Designing an antibody Fv against a gammaproteobacterial carbohydrate-binding protein

The most distinctive residue of this site is a strand valine that offers a binder both a greasy side chain and an accessible backbone. It belongs to a carbohydrate-binding protein from Gammaproteobacteria. The starting Fv sets its heavy chain (HC) around that valine and its light chain (LC) against a nearby helix. All structures and binding effects here are computed predictions, not measurements.

Target sequence: MSVLLGAIELPGDLRWADEFAWGPVASQVEVACNGALWVEESAQLAGRPITLESGTDAYGHWAVVSRQTVEALWTLASAPLAAPLVLVLEDGRTFNVRFRHGDGAALEATPIVHIAPHVAGDLYHITIRLLQV

Starting Fv: VH: DVQLQESGPSLVKPSQTLSLTCSVTGDSISRGYWSWIRKFPGNRLEYMGYVTNTGYADYNPSLKSRISITRDTSKNQYYLDLNSVTTEDTATYYCANISLFYWGQGTLVTVSA VL: DIVLTQSPATLSVTPGNSVSLSCRASQSIHDFLHWYQQKSHESPRLLIKYASTLMSGIPSRFRGRGRGTRFRLSINSVETEDFGMYFCQQALFQLPTFGGGTKLEIK

This is the structural model for those sequences.
Amino acid sequence: MSVLLGAIELPGDLRWADEFAWGPVASQVEVACNGALWVEESAQLAGRPITLESGTDAYGHWAVVSRQTVEALWTLASAPLAAPLVLVLEDGRTFNVRFRHGDGAALEATPIVHIAPHVAGDLYHITIRLLQV
Amino acid sequence: DVQLQESGPSLVKPSQTLSLTCSVTGDSISRGYWSWIRKFPGNRLEYMGYVTNTGYADYNPSLKSRISITRDTSKNQYYLDLNSVTTEDTATYYCANISLFYWGQGTLVTVSA
Amino acid sequence: DIVLTQSPATLSVTPGNSVSLSCRASQSIHDFLHWYQQKSHESPRLLIKYASTLMSGIPSRFRGRGRGTRFRLSINSVETEDFGMYFCQQALFQLPTFGGGTKLEIK
């Protein structure tokens, strides 16, 4: 199964690096002057980060993409105020997302090997930073 | 096999609201962009907007002030409401999911007094 | 907005001859372009997805090519069933947009 970001097909083995690193409950705890605890909590309804990345292990590189795919991703990530995209994960979970800017580049792509000149089939490691909306 | 079918009135008076329903069979409204597209008499196609499985919608800027696209996942249907129609809204209206390449048969809606 | 400009607007051809239809995008859409055929009173029929991938059931006389901003649809040896409207559609940017169409008609 593959991952879909809008019309762009991505490897299904991309890792959701921050799947369980986000706090779905906002909590504020205060200690009153009398020593009592005050706790307020609410559900966070949007703004969940979705960071997808490729990697390397003992058996090689996984979830790498072609230079053509990187260029398409770059084109979308470079469009300010673009409409949200539908992200479909390999297991069918579906999110409305935007590229996430501000805590790193929305797209990072590094080639697997040093190659010159660059061609459309060159393979890259990627990190895609998205934000659920 | 996935089928999309439009239903609704074929004649609407100016200034009224055009309301159409798309019934989807063979797939659930849980993936992709569930869209309305119209073809004008001069054979120009216009993408009107979409709704997603979460209810998020986005619309063509030219229609944004008067269009609403919604869905009911329990009925596996999605809907078009186009307010304040004029004769320029006369067109064949299609429901479609063009990311999955599904199209309905189309329904001609004429706006006239 | 991505503007797709199709040319020519009308193309008259005798069956058996070959034709080529053009679609130009206002900015690069890589290969995220689809070609549709639409005959009178029918829904659009997808011919070619992603610039060059021929859909199942579409005759091999149809051929798509292009990348970036310039795309072409070729029909070798036009048959009478091929007459109708042809539209290109970009799929990279939201919202999708369509070209103005090319009418293929009998000479």
């Amino acid at each position: 199964m593959s991952v879909l970001l809008g019309a762009i097909e991505l490897p299904g083995d991309l890792r959701w690096a921050d799947e369980f690193a986000w706090g779905p409950v906002a909590s504020q705890v205060e200690v009153a002057c009398n020593g009592a605890l005050w706790v307020e909590e609410s559900a966070q309804l949007a703004g969940r980060p979705i960071t997808l990345e490729s990697g390397t292990d003992a058996y090689g590189h996984w979830a790498v993409v072609s230079r053509q795919t990187v260029e398409a991703l770059w084109t979308l990530a470079s469009a300010p105020l673009a409409a949200p995209l539908v992200l479909v994960l390999e297991d069918g979970r579906t999110f409305n997302v935007r590229f996430r800017h501000g805590d790193g580049a929305a797209l990072e792509a590094t080639p697997i090997v040093h190659i010159a000149p660059h061609v459309a089939g060159d393979l890259y490691h990627i990190t895609i930073r998205l934000l659920q909306v | 096999d996935v089928q999309l079918q439009e239903s609704g009135p074929s004649l609407v008076k100016p200034s009224q609201t055009l309301s159409l329903t798309c019934s989807v069979t063979g797939d659930s409204i849980s993936r992709g962009y569930w869209s309305w597209i119209r073809k004008f008499p001069g054979n120009r196609l216009e993408y009107m907007g979409y709704v997603t499985n979460t209810g998020y919608a986005d619309y063509n800027p030219s229609l944004k002030s008067r269009i609403s696209i919604t869905r009911d996942t329990s009925k596996n249907q999605y809907y078009l409401d186009l307010n304040s129609v004029t004769t320029e809204d006369t067109a064949t209206y299609y429901c479609a999911n063009i990311s999955l390449f599904y199209w309905g048969q189309g329904t001609l809606v004429t706006v006239s007094a | 907005d991505i503007v797709l400009t199709q040319s020519p607007a009308t193309l008259s051809v005798t069956p058996g001859n070959s034709v080529s239809l053009s679609c130009r995008a206002s900015q690069s859409i890589h290969d995220f372009l689809h070609w549709y055929q639409q005959k009178s009173h029918e829904s659009p029929r997808l011919l070619i997805k992603y610039a060059s991938t021929l859909m199942s059931g579409i005759p091999s006389r149809f051929r798509g090519r292009g990348r970036g901003t310039r795309f072409r649809l070729s029909i070798n040896s036009v048959e009478t069933e091929d007459f109708g409207m042809y539209f290109c559609q970009q799929a990279l940017f939201q919202l999708p947009t369509f070209g103005g169409g090319t009418k293929l008609e009998i000479k």

Numbering runs sequentially along each chain, not by an antibody scheme. Binder residues carry HC or LC, and unprefixed residues are the target's.

The first mutant pairs LC F32→V in CDR-L1 with LC F93→L in CDR-L3. The former ring rests on A7, I8 and A72, the latter on helix residues T75 and L76. The prediction is a loss in affinity, with no reliable binding pose. Smaller side chains may leave these patches underfilled, though neither replacement can be blamed alone.

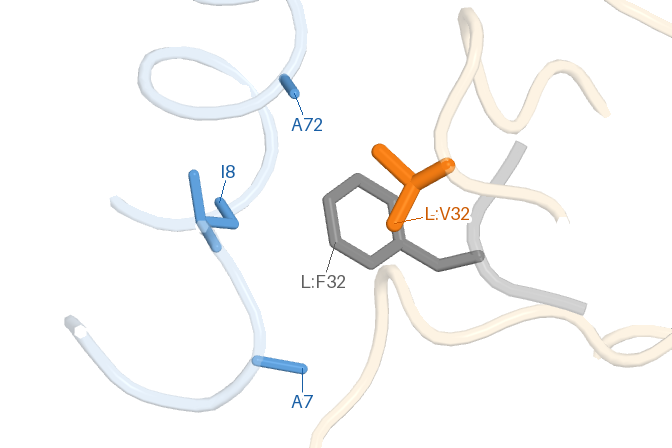
LC F32→V beside A7, I8 and A72, with the old side chain gray, the new one orange and target residues blue. Dashes in these pictures mark polar contacts in a single prediction; the text counts only contacts that most of the models share.

LC F93→H changes only the ring lying on T75 and L76. This mutant's affinity probably sinks below that of the current lead, still the starting Fv. Its placement is uncertain, and histidine may be too polar for a leucine-lined surface.

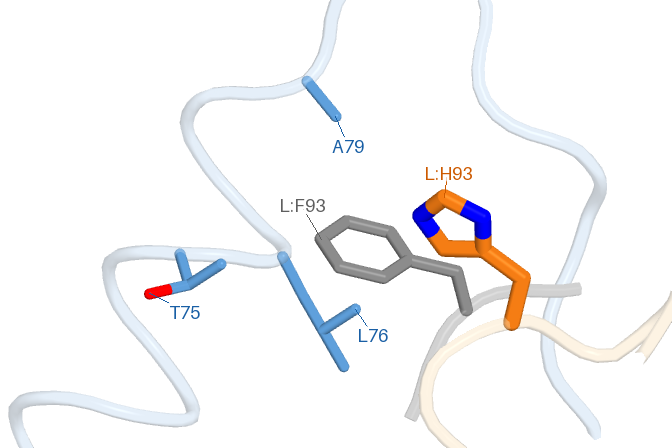
LC F93→H laid onto the earlier pose, near T75, L76 and A79.

HC I98→F enlarges a CDR-H3 residue that has no consistent target contact. Once it is introduced, the Fv is predicted to become a weaker binder. No dependable complex emerges, so the contacts do not explain why.

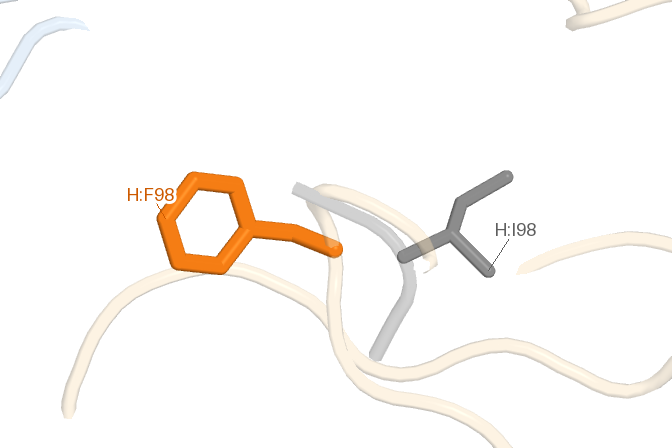
HC I98→F laid onto the earlier pose, with no target residue close enough to draw.

LC F93→V puts a short, branched side chain where the ring meets T75 and L76. With it, predicted affinity falls. The pose is unresolved, but the result suggests that hydrophobicity without reach is insufficient here.

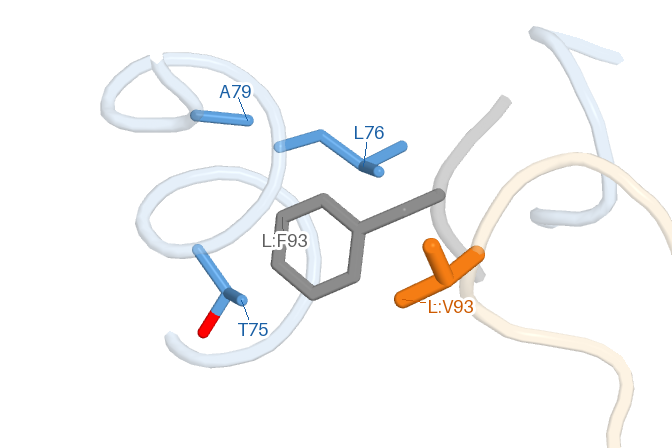
LC F93→V near T75, L76 and A79.

HC T54→D replaces a CDR-H2 threonine that hydrogen-bonds to N96. The Fv is expected to bind less tightly, and it cannot be placed with confidence. Aspartate adds charge and removes a hydroxyl donor, either of which could spoil that pairing.

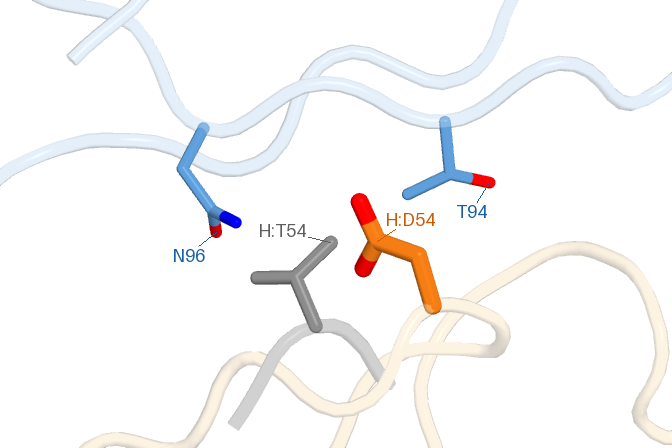
HC T54→D near T94 and N96.

Next, HC Y33→S accompanies LC F93→H. The CDR-H1 tyrosine leans on V86 and hydrogen-bonds to its backbone, while the phenylalanine covers T75 and L76. The pair is likely detrimental to binding. No clear pose results, and since the histidine already fares poorly alone, the serine's share is unknown.

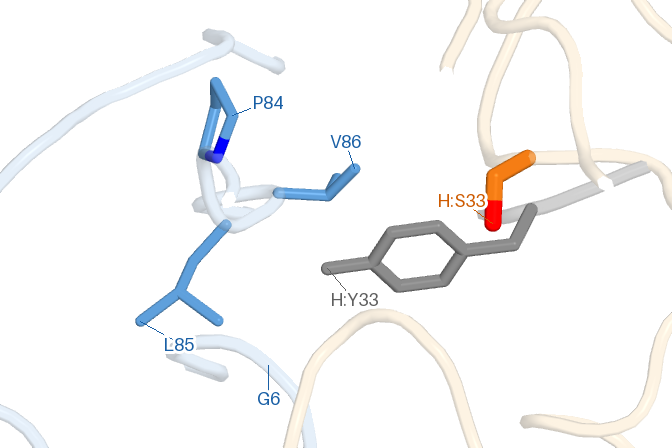
HC Y33→S laid onto the earlier pose, near G6, P84, L85 and V86.

LC F93→S with LC Q94→W removes the ring from T75 and L76 and adds one next door, where glutamine only grazes A83, P84 and L85. The computed result is a loss in affinity, without a settled pose. Tryptophan apparently cannot stand in for its neighbour's ring.

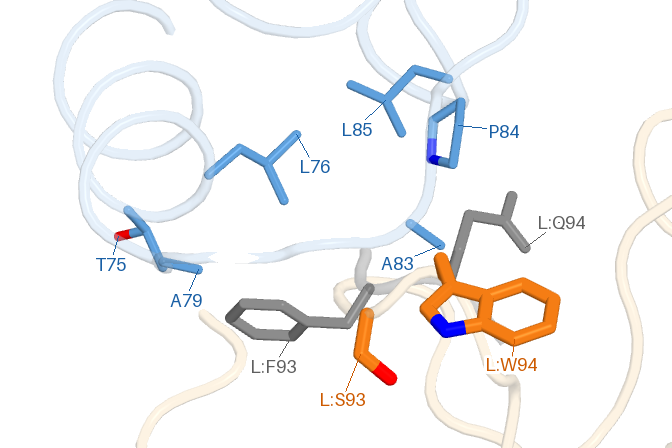
LC F93→S and LC Q94→W laid onto the earlier pose, near T75, L76, P84 and L85.

HC Y56→H alters a CDR-H2 ring lying against P84 and N96, and LC Q94→H alters that same lightly engaged glutamine. Affinity probably drops below the current lead's. The new contacts are uncertain. Poorer cover of the proline is plausible, but the replacements are not separated.

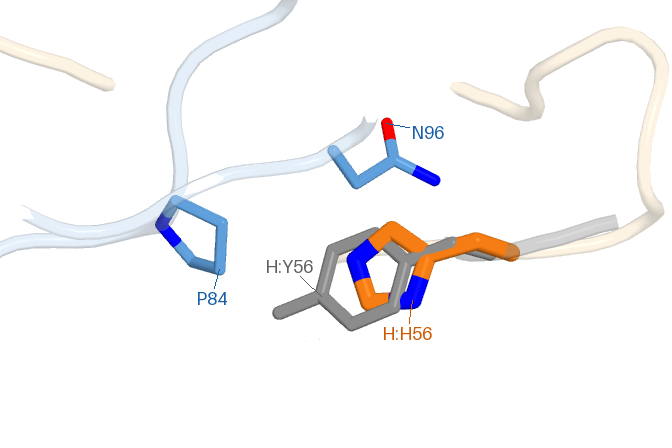
HC Y56→H laid onto the earlier pose, near P84 and N96.

HC Y33→D and HC T52→N both change residues touching V86, with the tyrosine also bonding to its backbone and the threonine to N96. Once they are introduced, the Fv is modelled as a weaker binder. It finds no convincing pose, perhaps because such polar groups cover a valine badly.

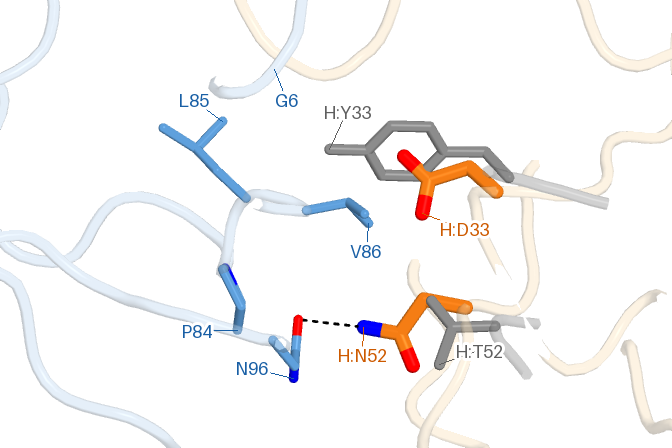
HC Y33→D and HC T52→N near G6, P84, L85, V86 and N96.

HC Y50→L trims a CDR-H2 tyrosine that just brushes P84. With it, predicted affinity rises sharply, and this mutant becomes the current lead. The leucine itself only skims V86, but the whole pose shifts. HC R31 now rests on G92 and hydrogen-bonds to the E90 backbone, while HC Y33 moves its hydrogen bond from the backbone of V86 to that of G6. HC N53 leaves T94, and HC T54 loses its bond to N96. The gain probably comes from the Fv reseating once the bulky ring is gone.

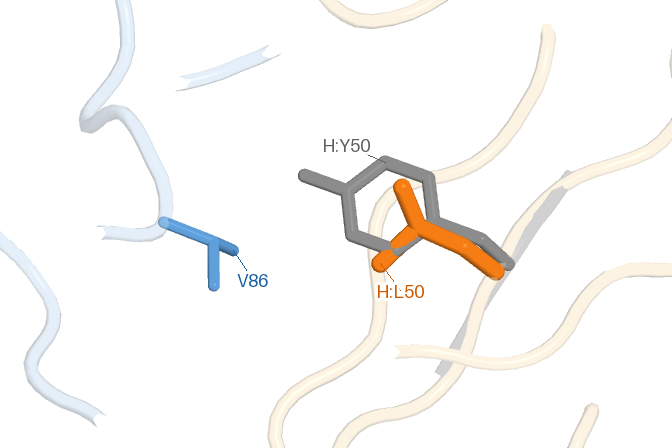
HC Y50→L near V86, with the old binder laid onto the new pose.

On that lead, HC Y33→A removes the ring engaging G6 and V86, and LC F32→L shrinks the side chain now touching I8, T69 and A72. The Fv is expected to bind more tightly, and both replacements are carried forward. The leucine keeps I8 and A72, while the alanine hardly reaches V86. The HC G32 backbone gains a hydrogen bond to T94, and HC Y56 settles on P84 and bonds to its backbone, although HC R31 loses its bond to E90. Less bulk may let the loops fit closer, but neither replacement earns sole credit.

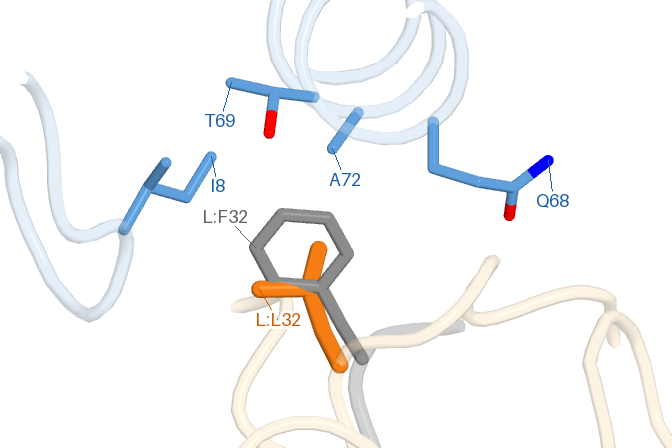
LC F32→L near I8, Q68, T69 and A72.

LC L92→V shortens a CDR-L3 leucine nestled against A72 and L76. Relative to the current lead, this is likely very detrimental to binding. No trustworthy pose remains. Valine branches closer to the backbone and presumably cannot span those neighbouring helical turns.

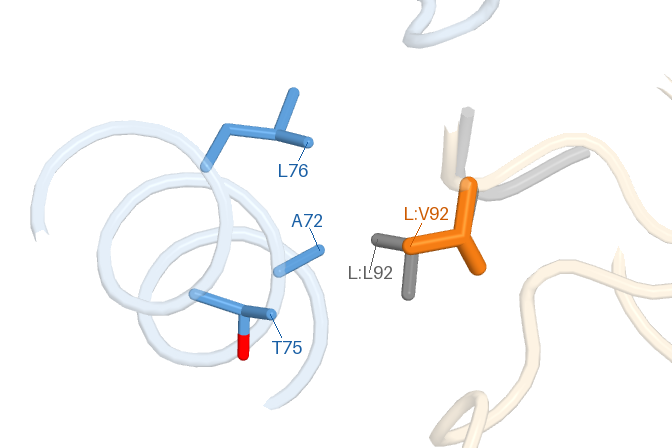
LC L92→V laid onto the earlier pose, near A72, T75 and L76.

LC L32→K brings a charge to the position contacting I8 and A72. The prediction is a large loss in affinity, with no well-defined complex. These nonpolar partners probably offer nothing to offset burying an ammonium group.

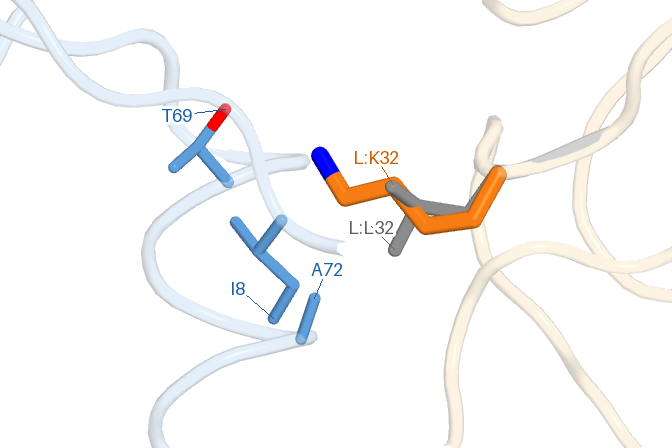
LC L32→K laid onto the earlier pose, near I8, T69 and A72.

LC L32→Y instead presents an aromatic ring to I8 and A72. This mutant's affinity probably sinks far below the current lead's. Tyrosine keeps both partners and adds A7, while LC R67 forms a salt bridge with E71 and LC F93 reaches T75. However, HC Y56 lets go of P84, and the LC D31 backbone loses a hydrogen bond to Q68. The larger ring may buy local contact at the expense of overall fit.

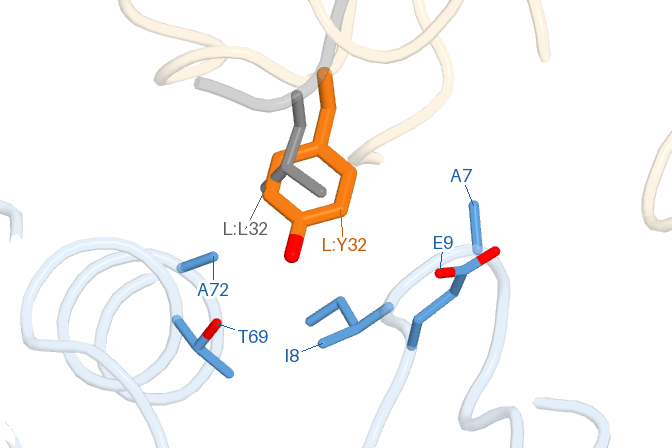
LC L32→Y near A7, I8, E9, T69 and A72.

HC I98→F now returns on the current lead, where the isoleucine still lacks a steady partner. Once it is introduced, the Fv is predicted to become a tighter binder, and it takes over as lead. The ring lies across L4, G6, V86 and V88, where glycine's missing side chain plausibly leaves a hollow among hydrophobic neighbours. HC G32 switches its backbone hydrogen bond from T94 to the G92 backbone, HC N53 bonds to T94, and HC Y56 releases P84. The same replacement hurt the starting Fv, so the shifted pose or the space vacated by HC Y33 probably makes this patch reachable.

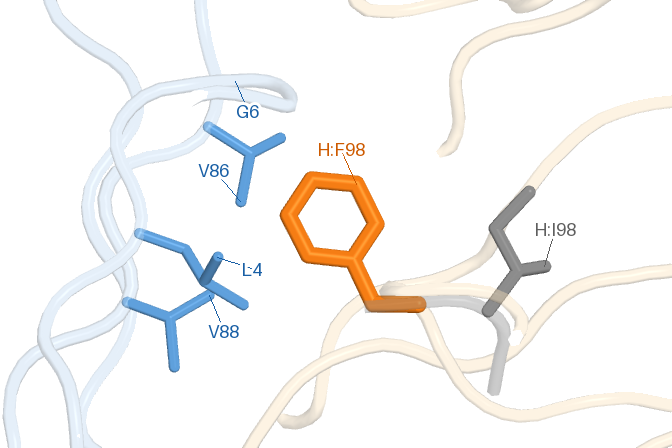
HC I98→F near L4, G6, V86 and V88, with the old binder laid onto the new pose.

HC S99→T adds a methyl to a CDR-H3 serine that grazes L4, and LC F93→H replaces the ring resting on L76. With both, computed affinity falls. The threonine does engage L4, but the histidine leaves L76 and merely brushes A7. HC G32 swaps G92 for T94 again, and HC N53 loses its bond to T94. Uncovering L76 is the likelier cause, given histidine's earlier showing, though the threonine is never tested alone.

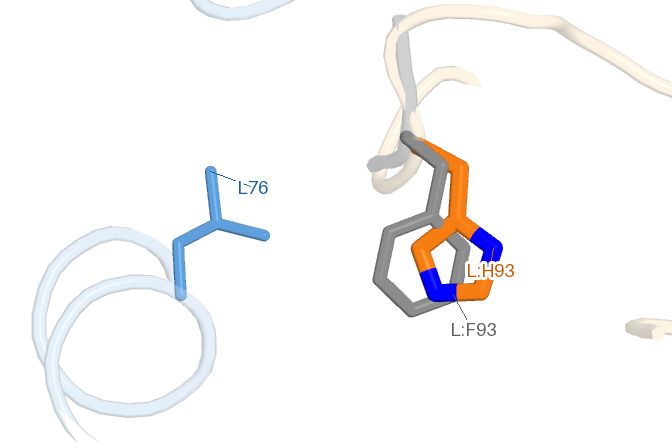
LC F93→H near L76.

The best design overall therefore carries HC Y33→A, HC Y50→L, HC I98→F and LC F32→L. It has a confidently modelled interface and is predicted to bind far better than the starting Fv.

Final Fv: VH: DVQLQESGPSLVKPSQTLSLTCSVTGDSISRGAWSWIRKFPGNRLEYMGLVTNTGYADYNPSLKSRISITRDTSKNQYYLDLNSVTTEDTATYYCANFSLFYWGQGTLVTVSA VL: DIVLTQSPATLSVTPGNSVSLSCRASQSIHDLLHWYQQKSHESPRLLIKYASTLMSGIPSRFRGRGRGTRFRLSINSVETEDFGMYFCQQALFQLPTFGGGTKLEIK

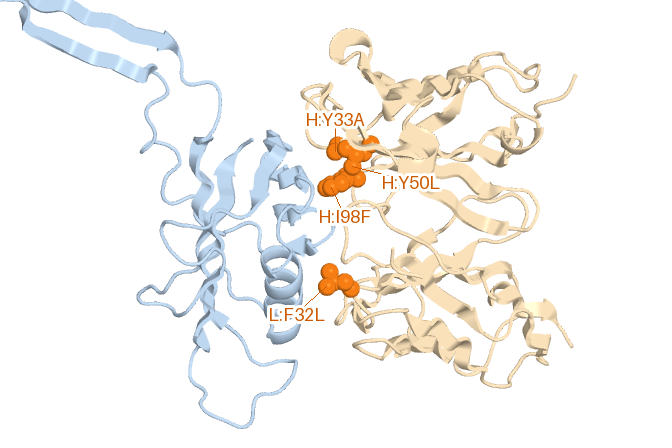
The final complex, with the target pale blue, the binder pale orange and side chains that differ from the start as orange spheres.

On the target's strands, the predictions favor an aromatic ring, HC F98, over L4, G6, V86 and V88, in the company of the smaller HC A33 and HC L50. HC T52, HC Y56 and LC Q94 complete the cover of V86, with the glutamine bonding to its backbone. Polar groups secure the edges: HC G32 and HC N53 bond to G92 and T94, LC Y50 bonds to the A7 and E9 backbones, and LC K49 forms a salt bridge with E9.

Along the helix, they favor well-sized hydrophobic side chains: LC L32 against I8 and A72, LC L92 across A72 and L76, and LC F93 on L76, with LC H30 hydrogen-bonding to T75. They argue against lysine or tyrosine at LC 32, shortening LC 92, and smaller or more polar residues at LC 93. They also favor overall fit above added contact, so a replacement that fails in one pose can deserve another try after the pose shifts.